Target, a protein adenylyltransferase from Burkholderiales: MSRYDADDTYCYPGTDVLRNKAEITNAEDLDTYEGELSTLRSIEILEKPIAGQFDLAHLQHVHLALFQDVYDWAGKIRTVDISRGNSRFANVRFIESAANDIFNRLARENWLKGLDANALSKRLAHYLSEINALHPFREGNGRVQRIFISQLSQSAGYQLDYSDLEQEQIYQAMELAFNGDESILANLISDRLDRNE

Starting design, a 78-residue minibinder: SSPVLDAIKKAIDKLKERVESGDVSEEMLKEIKRMLRIVQVNISVQREPNQKMKEKLKEYKKEVKAILKEYKEKKAAQ

In silico complex, binder last:
């Protein structure tokens, strides 16, 4: 089931159910199917992380790996504008240029290596918020964001565990960050970072 | 039942058996930590309608943490 406001052909006609490889037209059945297959693929990704430069292509490879069994458009940048509530995500014409700006800044910050937990939490919150504002996929952005940020954190020397957060807590922090206040999101991350080894 | 949850449970049970048999190697520690990360990330990415899977993964998180604790106790006893 789509959780975004969009006027597009990604869904079966007259429904909020995304077209999918299993041709499932019931929303709850699709949620179960997607959840099972994407969880299986996430296990593979966490055991053998997707190699990449922490750029848009890397984000796309994560999405492809997660959703390759579910959607024909897995790993592809969306072709329609999307929104959710008051959140307006990047216009499709500017997704690639906005992504390049975000990920070039990440590279200039040396992929956040060498930071202590407090500094790292602020920068992770910043990039999570920036990638969230980008929202380059029709669906699955949250799961891709979390896996990507977890991989980035680990490569920077810290394990990030937000499994104790309820979905409403993270959504509220993300919404505040979207609107310019990253401090709540940074605090949630700071409380949940542990130094690798 | 869920095939992916069954696979995770089987993997956790194998880690438990190896630690119970005395495996305190560095490789064992890496495997335990990797399983913990798999479970933690998958809890955090579950959509609201998949609450049953999320709750089961939280139970598995407790199991993996217990395995890590036993590993550390056996390692320290060396």
């Amino acid at each position: 089931m789509s959780r975004y406001d969009a006027d597009d052909t990604y869904c079966y006609p007259g429904t909020d159910v995304l077209r999918n490889k299993a041709e499932i037209t019931n929303a709850e059945d699709l949620d179960t199917y997607e959840g099972e297959l994407s969880t299986l693929r996430s296990i593979e990704i966490l055991e053998k992380p997707i190699a990449g430069q922490f750029d848009l292509a890397h984000l796309q490879h994560v999405h492809l790996a997660l959703f390759q069994d579910v959607y024909d458009w897995a790993g592809k940048i969306r072709t329609v504008d999307i929104s959710r509530g008051n959140s307006r995500f990047a216009n499709v014409r500017f997704i690639e240029s906005a992504a390049n700006d975000i990920f070039n800044r990440l590279a200039r910050e040396n992929w956040l290596k060498g930071l202590d937990a407090n500094a790292l939490s602020k920068r992770l919150a910043h990039y999570l918020s920036e990638i969230n504002a980008l929202h380059p996929f029709r669906e699955g952005n949250g799961r891709v964001q979390r896996i990507f940020i977890s991989q980035l954190s680990q490569s920077a020397g810290y394990q990030l565990d937000y499994s104790d957060l309820e979905q409403e807590q993270i959504y509220q922090a993300m919404e505040l960050a979207f609107n310019g206040d990253e401090s709540i999101l940074a605090n949630l991350i700071s409380d949940r970072l542990d130094r690798n080894e | 039942s869920s095939p992916v949850l069954d696979a995770i449970k089987k993997a956790i049970d194998k880690l438990k058996e190896r630690v119970e048999s005395g495996d305190v190697s560095e490789e064992m520690l890496k495997e335990i930590k990797r399983m913990l990360r798999i479970v933690q990330v998958n809890i955090s990415v579950q959509r609201e309608p998949n609450q049953k899977m999320k709750e089961k993964l939280k139970e598995y998180k407790k199991e993996v943490k217990a395995i890590l604790k036993e590993y550390k106790e056996k390692k320290a006893a060396q």

The site included a helical stretch of the target from D31 to E47, acidic at its ends, with nonpolar L40, I43 and L46 along it. Nearby lay target arginines R3, R143 and R146, and a loop from D161 to E166. The binder docked mainly through helix 2 and the loop after it. All structures and binding outcomes here were computed, and none was measured in an assay.

The first variant was R47E. In the binder's loop, R47 formed salt bridges with target D31 and E34 and lay against target R3 and R143. When this swap went into the binder, predicted affinity rose sharply. The glutamate paired with target R3 and R146 and hydrogen bonded to the backbone of R143. Taking a positive charge out of an arginine cluster probably relieved repulsion, and R47E became the running best.

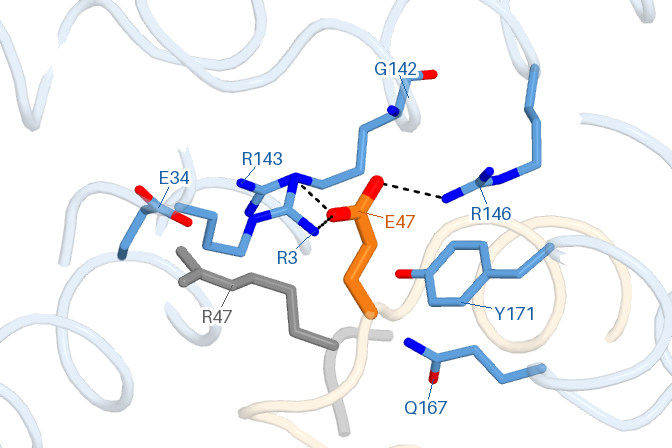
R47E near target R3, R143 and R146, with the old side chain gray, the new one orange and target residues blue. Throughout, dashed lines are the polar contacts of just the one model drawn; the text goes by what most predictions agree on, which may be fewer bonds.

I43P+P49T changed binder I43, which rested on target S163 from helix 2, and loop residue P49, which rested on target D31. Introducing the pair greatly decreased predicted affinity. The binder shifted, leaving the new proline just grazing target T39 and R143 and the threonine against D31 and T32. Proline may have distorted the helix, but the two effects could not be separated.

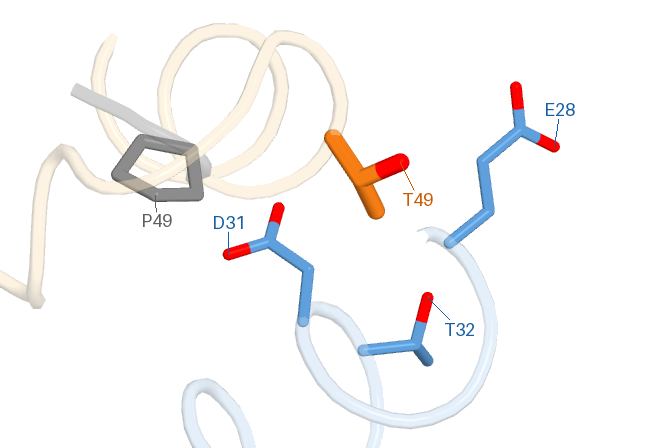
P49T near target E28, D31 and T32, with the old binder laid onto the new pose.

E48D shortened a binder loop residue that only brushed target Q167 and Y171. Modelled in complex, this variant seemed no different as a binder. The aspartate hydrogen bonded to target Q167, apparently for little net gain, so E48 stayed.

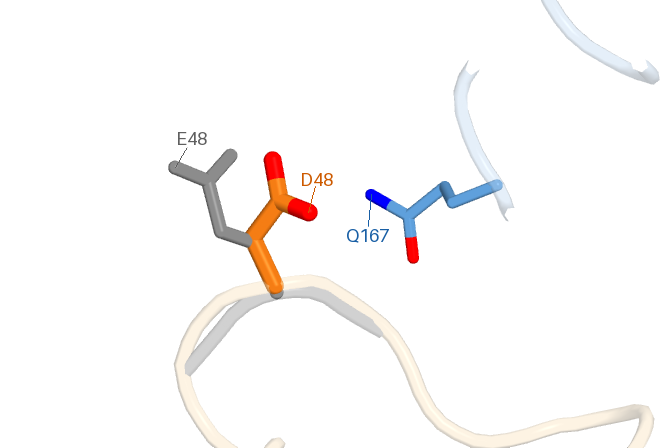
E48D beside target Q167.

Q40Y+E47N replaced the binder's helix 2 glutamine, which hydrogen bonded to target D161, and the glutamate paired with target R3 and R146. With both swaps in, predicted affinity fell steeply. The pose moved, and the tyrosine lay against target R146, Y162 and S163 while the asparagine made only glancing contact. Lost salt bridges, the bulky ring or both could have been responsible.

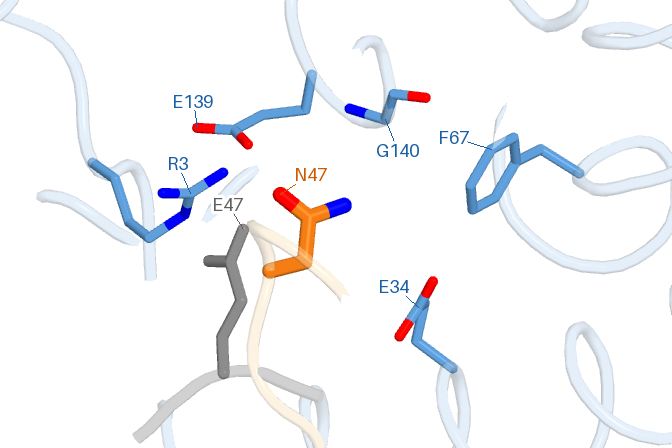
E47N near target R3, E34 and E139, with the old binder laid onto the new pose.

V4F enlarged a valine in binder helix 1 that sat against target E36, T39 and L40. Introducing it decreased predicted affinity by a wide margin. The binder could not be placed reliably, so there were no trustworthy new contacts to read. Perhaps the ring was too big for a space that suited valine.

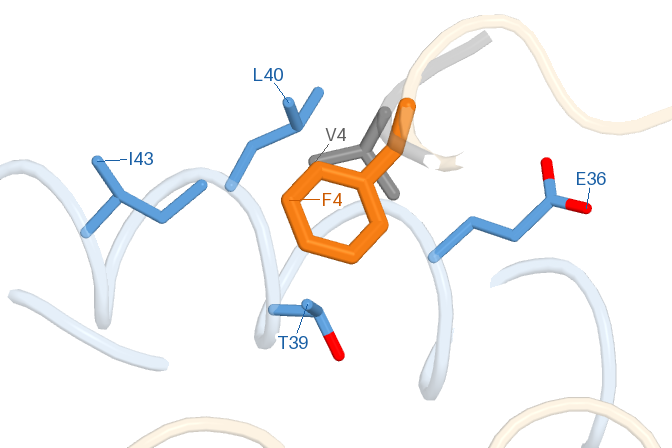
V4F with target E36, T39, L40 and I43.

I43Q put a polar side chain where binder I43 touched target S163. The modelled variant looked like a weaker binder. The glutamine hydrogen bonded to the backbone of target S163, but binder S44 lost its own bond to that backbone and binder I38 came off target L46. The new bond seems to have come at the expense of existing contacts.

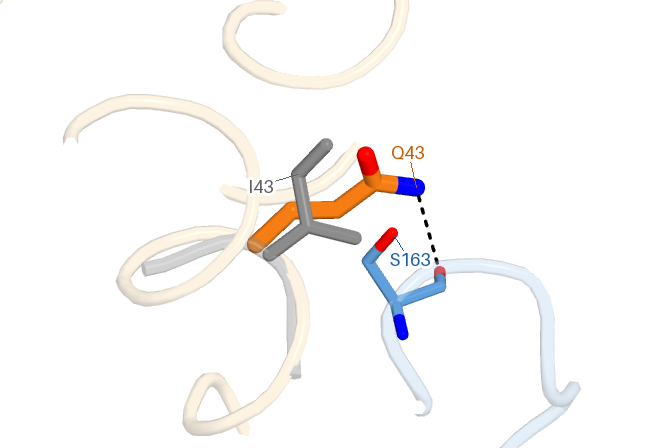
I43Q beside target S163.

P49D replaced the binder's loop proline lying against target D31. When it went in, predicted affinity dropped sharply. The aspartate formed a salt bridge with target R3 but also sat close to the negative charge of D31. That repulsion, perhaps together with a looser loop, probably outweighed the new pairing.

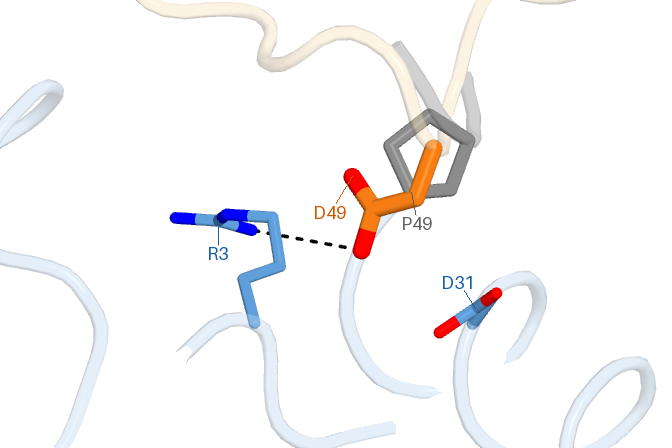
P49D with target R3 and D31.

N50R lengthened a binder loop residue that had scarcely reached target D31 and G35. Introducing it decreased predicted affinity. The arginine paired with target D31 and E34 but approached R143, and binder M53 lost contact with target T39. As with binder R47, reaching those acids apparently did not pay for a positive charge near the target's arginines.

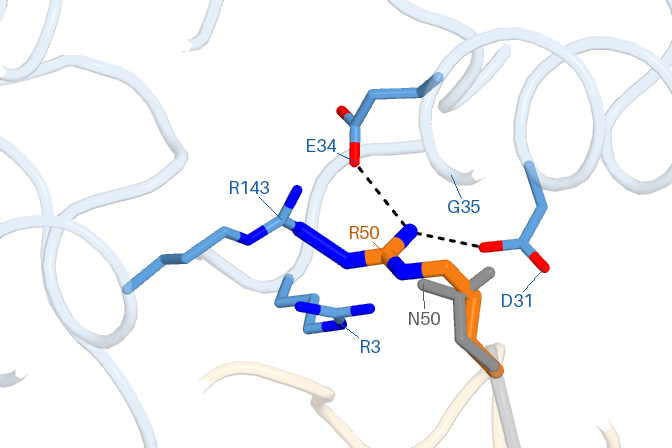
N50R among target D31, E34, G35 and R143.

V41F enlarged a valine in binder helix 2 that touched target L46. In the modelled complex, this variant appeared to be a stronger binder. The ring kept L46 and also reached target S42 and I147, while binder S44 gained hydrogen bonds to target D161 and the Y162 backbone. Fuller coverage of a largely nonpolar patch likely outweighed some lost contacts nearby. The running best became V41F+R47E.

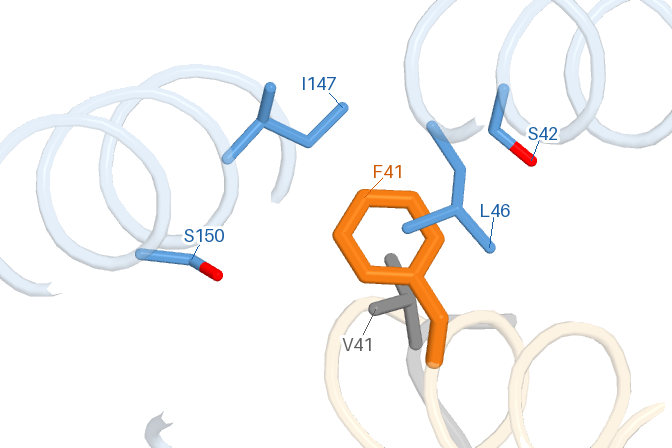
V41F with target S42, L46, I147 and S150.

N50H returned to the binder asparagine, now skimming target D31, G35 and R143. With histidine there, predicted affinity held. It hydrogen bonded to target E34 and the backbones of D31 and G35, but such bonds may merely have replaced bonds to water. The swap was not kept.

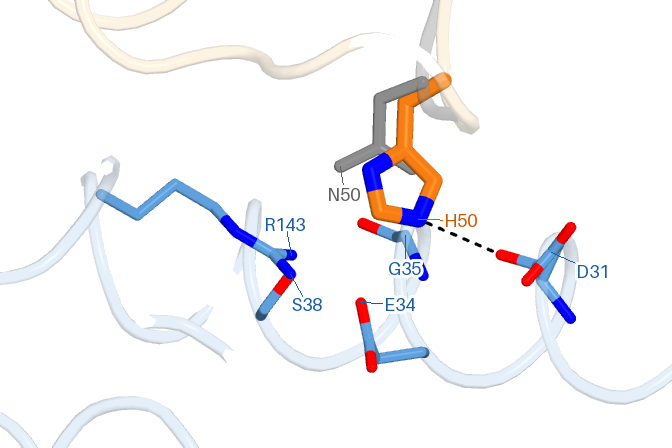
N50H near target D31, E34 and G35.

Q46E put a charge on a binder loop residue that hydrogen bonded to target T39 and, through its backbone, to R146. Introducing it left predicted affinity essentially unchanged. The backbone bond survived, the T39 bond went, and binder Q40 regained a bond to target D161. This was possibly an even trade, and Q46 stayed.

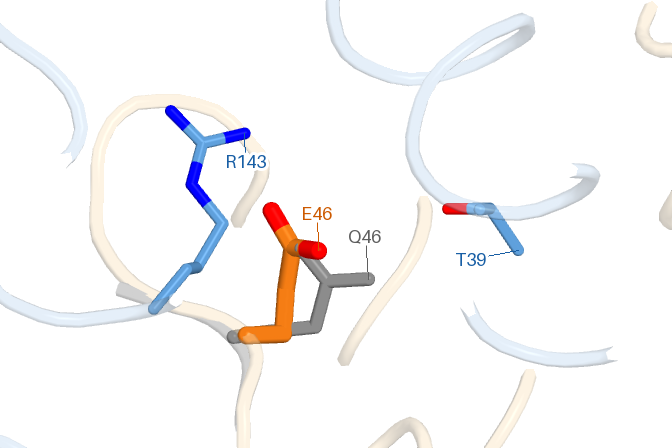
Q46E with target T39 and R143.

I38L reshaped a side chain in binder helix 2 that leaned on target I43. As modelled, the variant bound about as well as the running best. Leucine made the same contact, suggesting that either nonpolar shape served, and the isoleucine was retained.

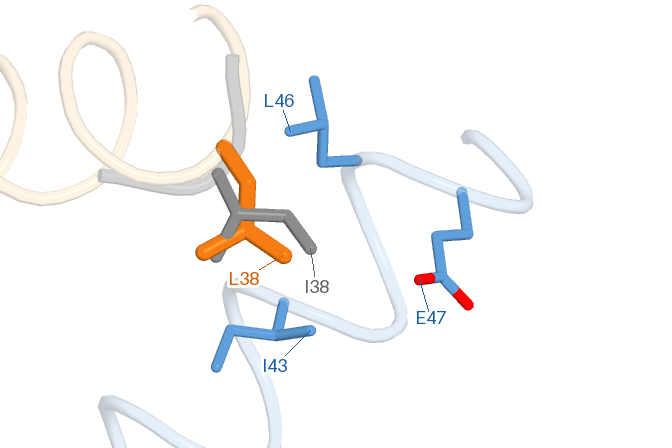
I38L with target I43, L46 and E47.

E47M+P49I changed two binder loop residues. By then the glutamate lay against target G142 and R143, bonding to their backbones, and the proline touched target R3 and D31. When both swaps went in, predicted affinity rose. The methionine settled against target R146, Q167 and I170, and the isoleucine against G35. Binder E48 now formed salt bridges with target R143 and R146, so the loop may have gained nonpolar packing while a neighboring acid served the arginines. Neither swap could be credited alone, and the running best now carried F41, M47 and I49.

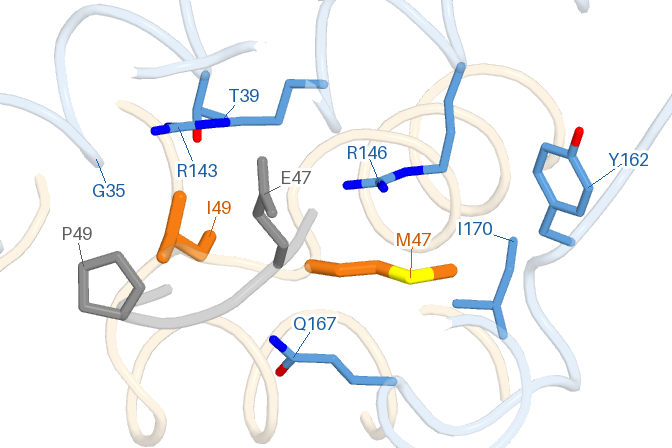
E47M+P49I with target G35, R146, Q167 and I170.

Q40K replaced the binder glutamine resting on target D161 and S163. Introducing it left predicted affinity about where it was. The lysine formed a salt bridge with target D161, but binder S44 lost its hydrogen bond to the same acid. The changes plausibly cancelled, and Q40 remained.

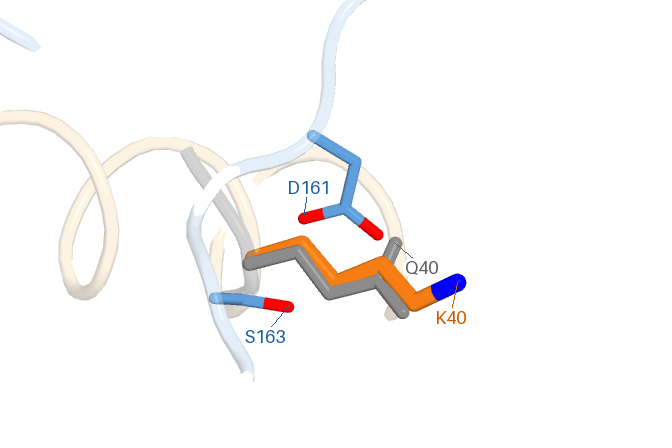
Q40K beside target D161 and S163.

E48F replaced the binder glutamate that paired with target R143 and R146 and hydrogen bonded to Y171. Modelled with the target, this variant seemed a weaker binder. The ring lay against target R146 and Q167, and binder I49 lost contact with target G35. Packing probably could not make up for the missing charge pairing.

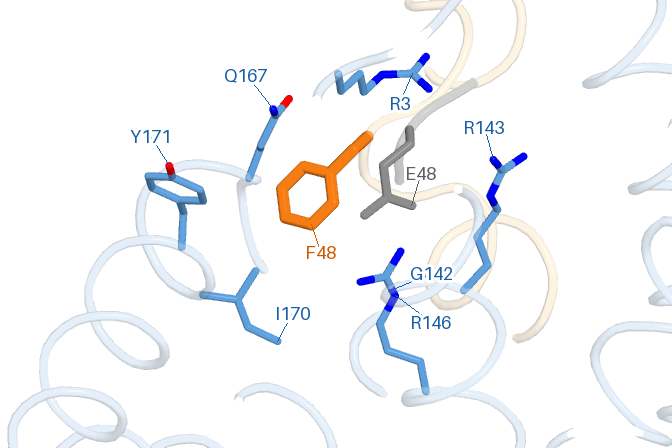
E48F among target R143, R146, Q167 and Y171.

V45D put an acid at the end of binder helix 2, where valine nestled against target R143 and I147. With it in place, predicted affinity fell a long way. The aspartate formed a salt bridge with R143, but binder S44 lost its hydrogen bonds to target D161, Y162 and S163. Burying a charge near target I147 was likely costly and may have unsettled the neighboring serine.

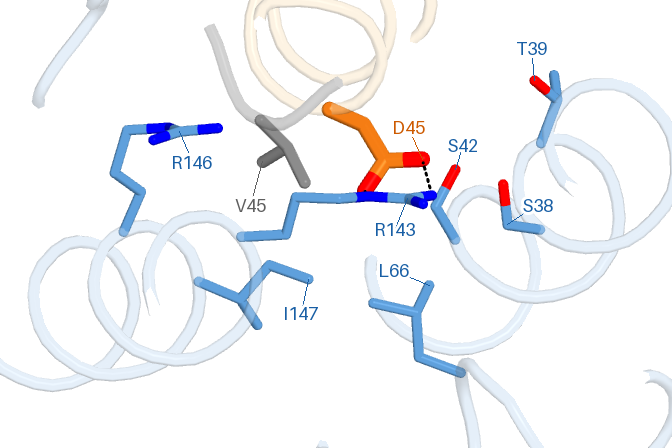
V45D with target S42, R143, R146 and I147.

R34N shortened the arginine in binder helix 2 that paired with target E47. Introducing it made no clear difference to predicted affinity. The asparagine had no consistent contact with the target, while binder R37 picked up target L46. The salt bridge was probably dispensable or compensated for, and the swap was not carried forward.

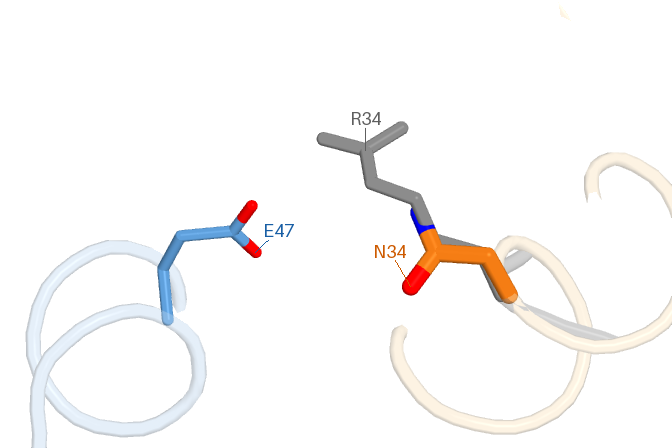
R34N near target E47.

The best design overall was V41F+R47M+P49I relative to the start. It was predicted to bind far better than the starting design, with a confidently modelled interface.

Its sequence: SSPVLDAIKKAIDKLKERVESGDVSEEMLKEIKRMLRIVQFNISVQMEINQKMKEKLKEYKKEVKAILKEYKEKKAAQ

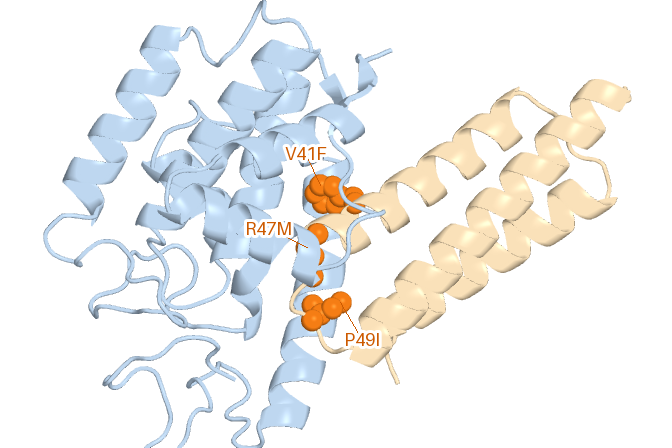
The whole final complex, with the target pale blue, the binder pale orange and side chains that differ from the start as orange spheres.

The predictions favored an interface carried by binder helix 2 and the following loop. On the binder, that meant an aromatic ring at 41 against target S42 and L46, isoleucine or leucine at 38 against target I43, and compact nonpolar side chains at 4 and 45. Binder I43 and a small hydrogen-bonding residue, S44, held the target's loop from D161 to S163. The binder's own loop did best with nonpolar M47 and I49, tested only together, flanking an acid at 48 that faced target R143 and R146.

The predictions disfavored arginine at binder positions 47 and 50, aspartate at 45 and 49, phenylalanine at 4 and 48, and glutamine at 43. I43P+P49T and Q40Y+E47N also fared poorly as pairs. An added hydrogen bond or salt bridge was seldom enough to raise predicted affinity, particularly when it brought like charges together or displaced the bonds of binder S44.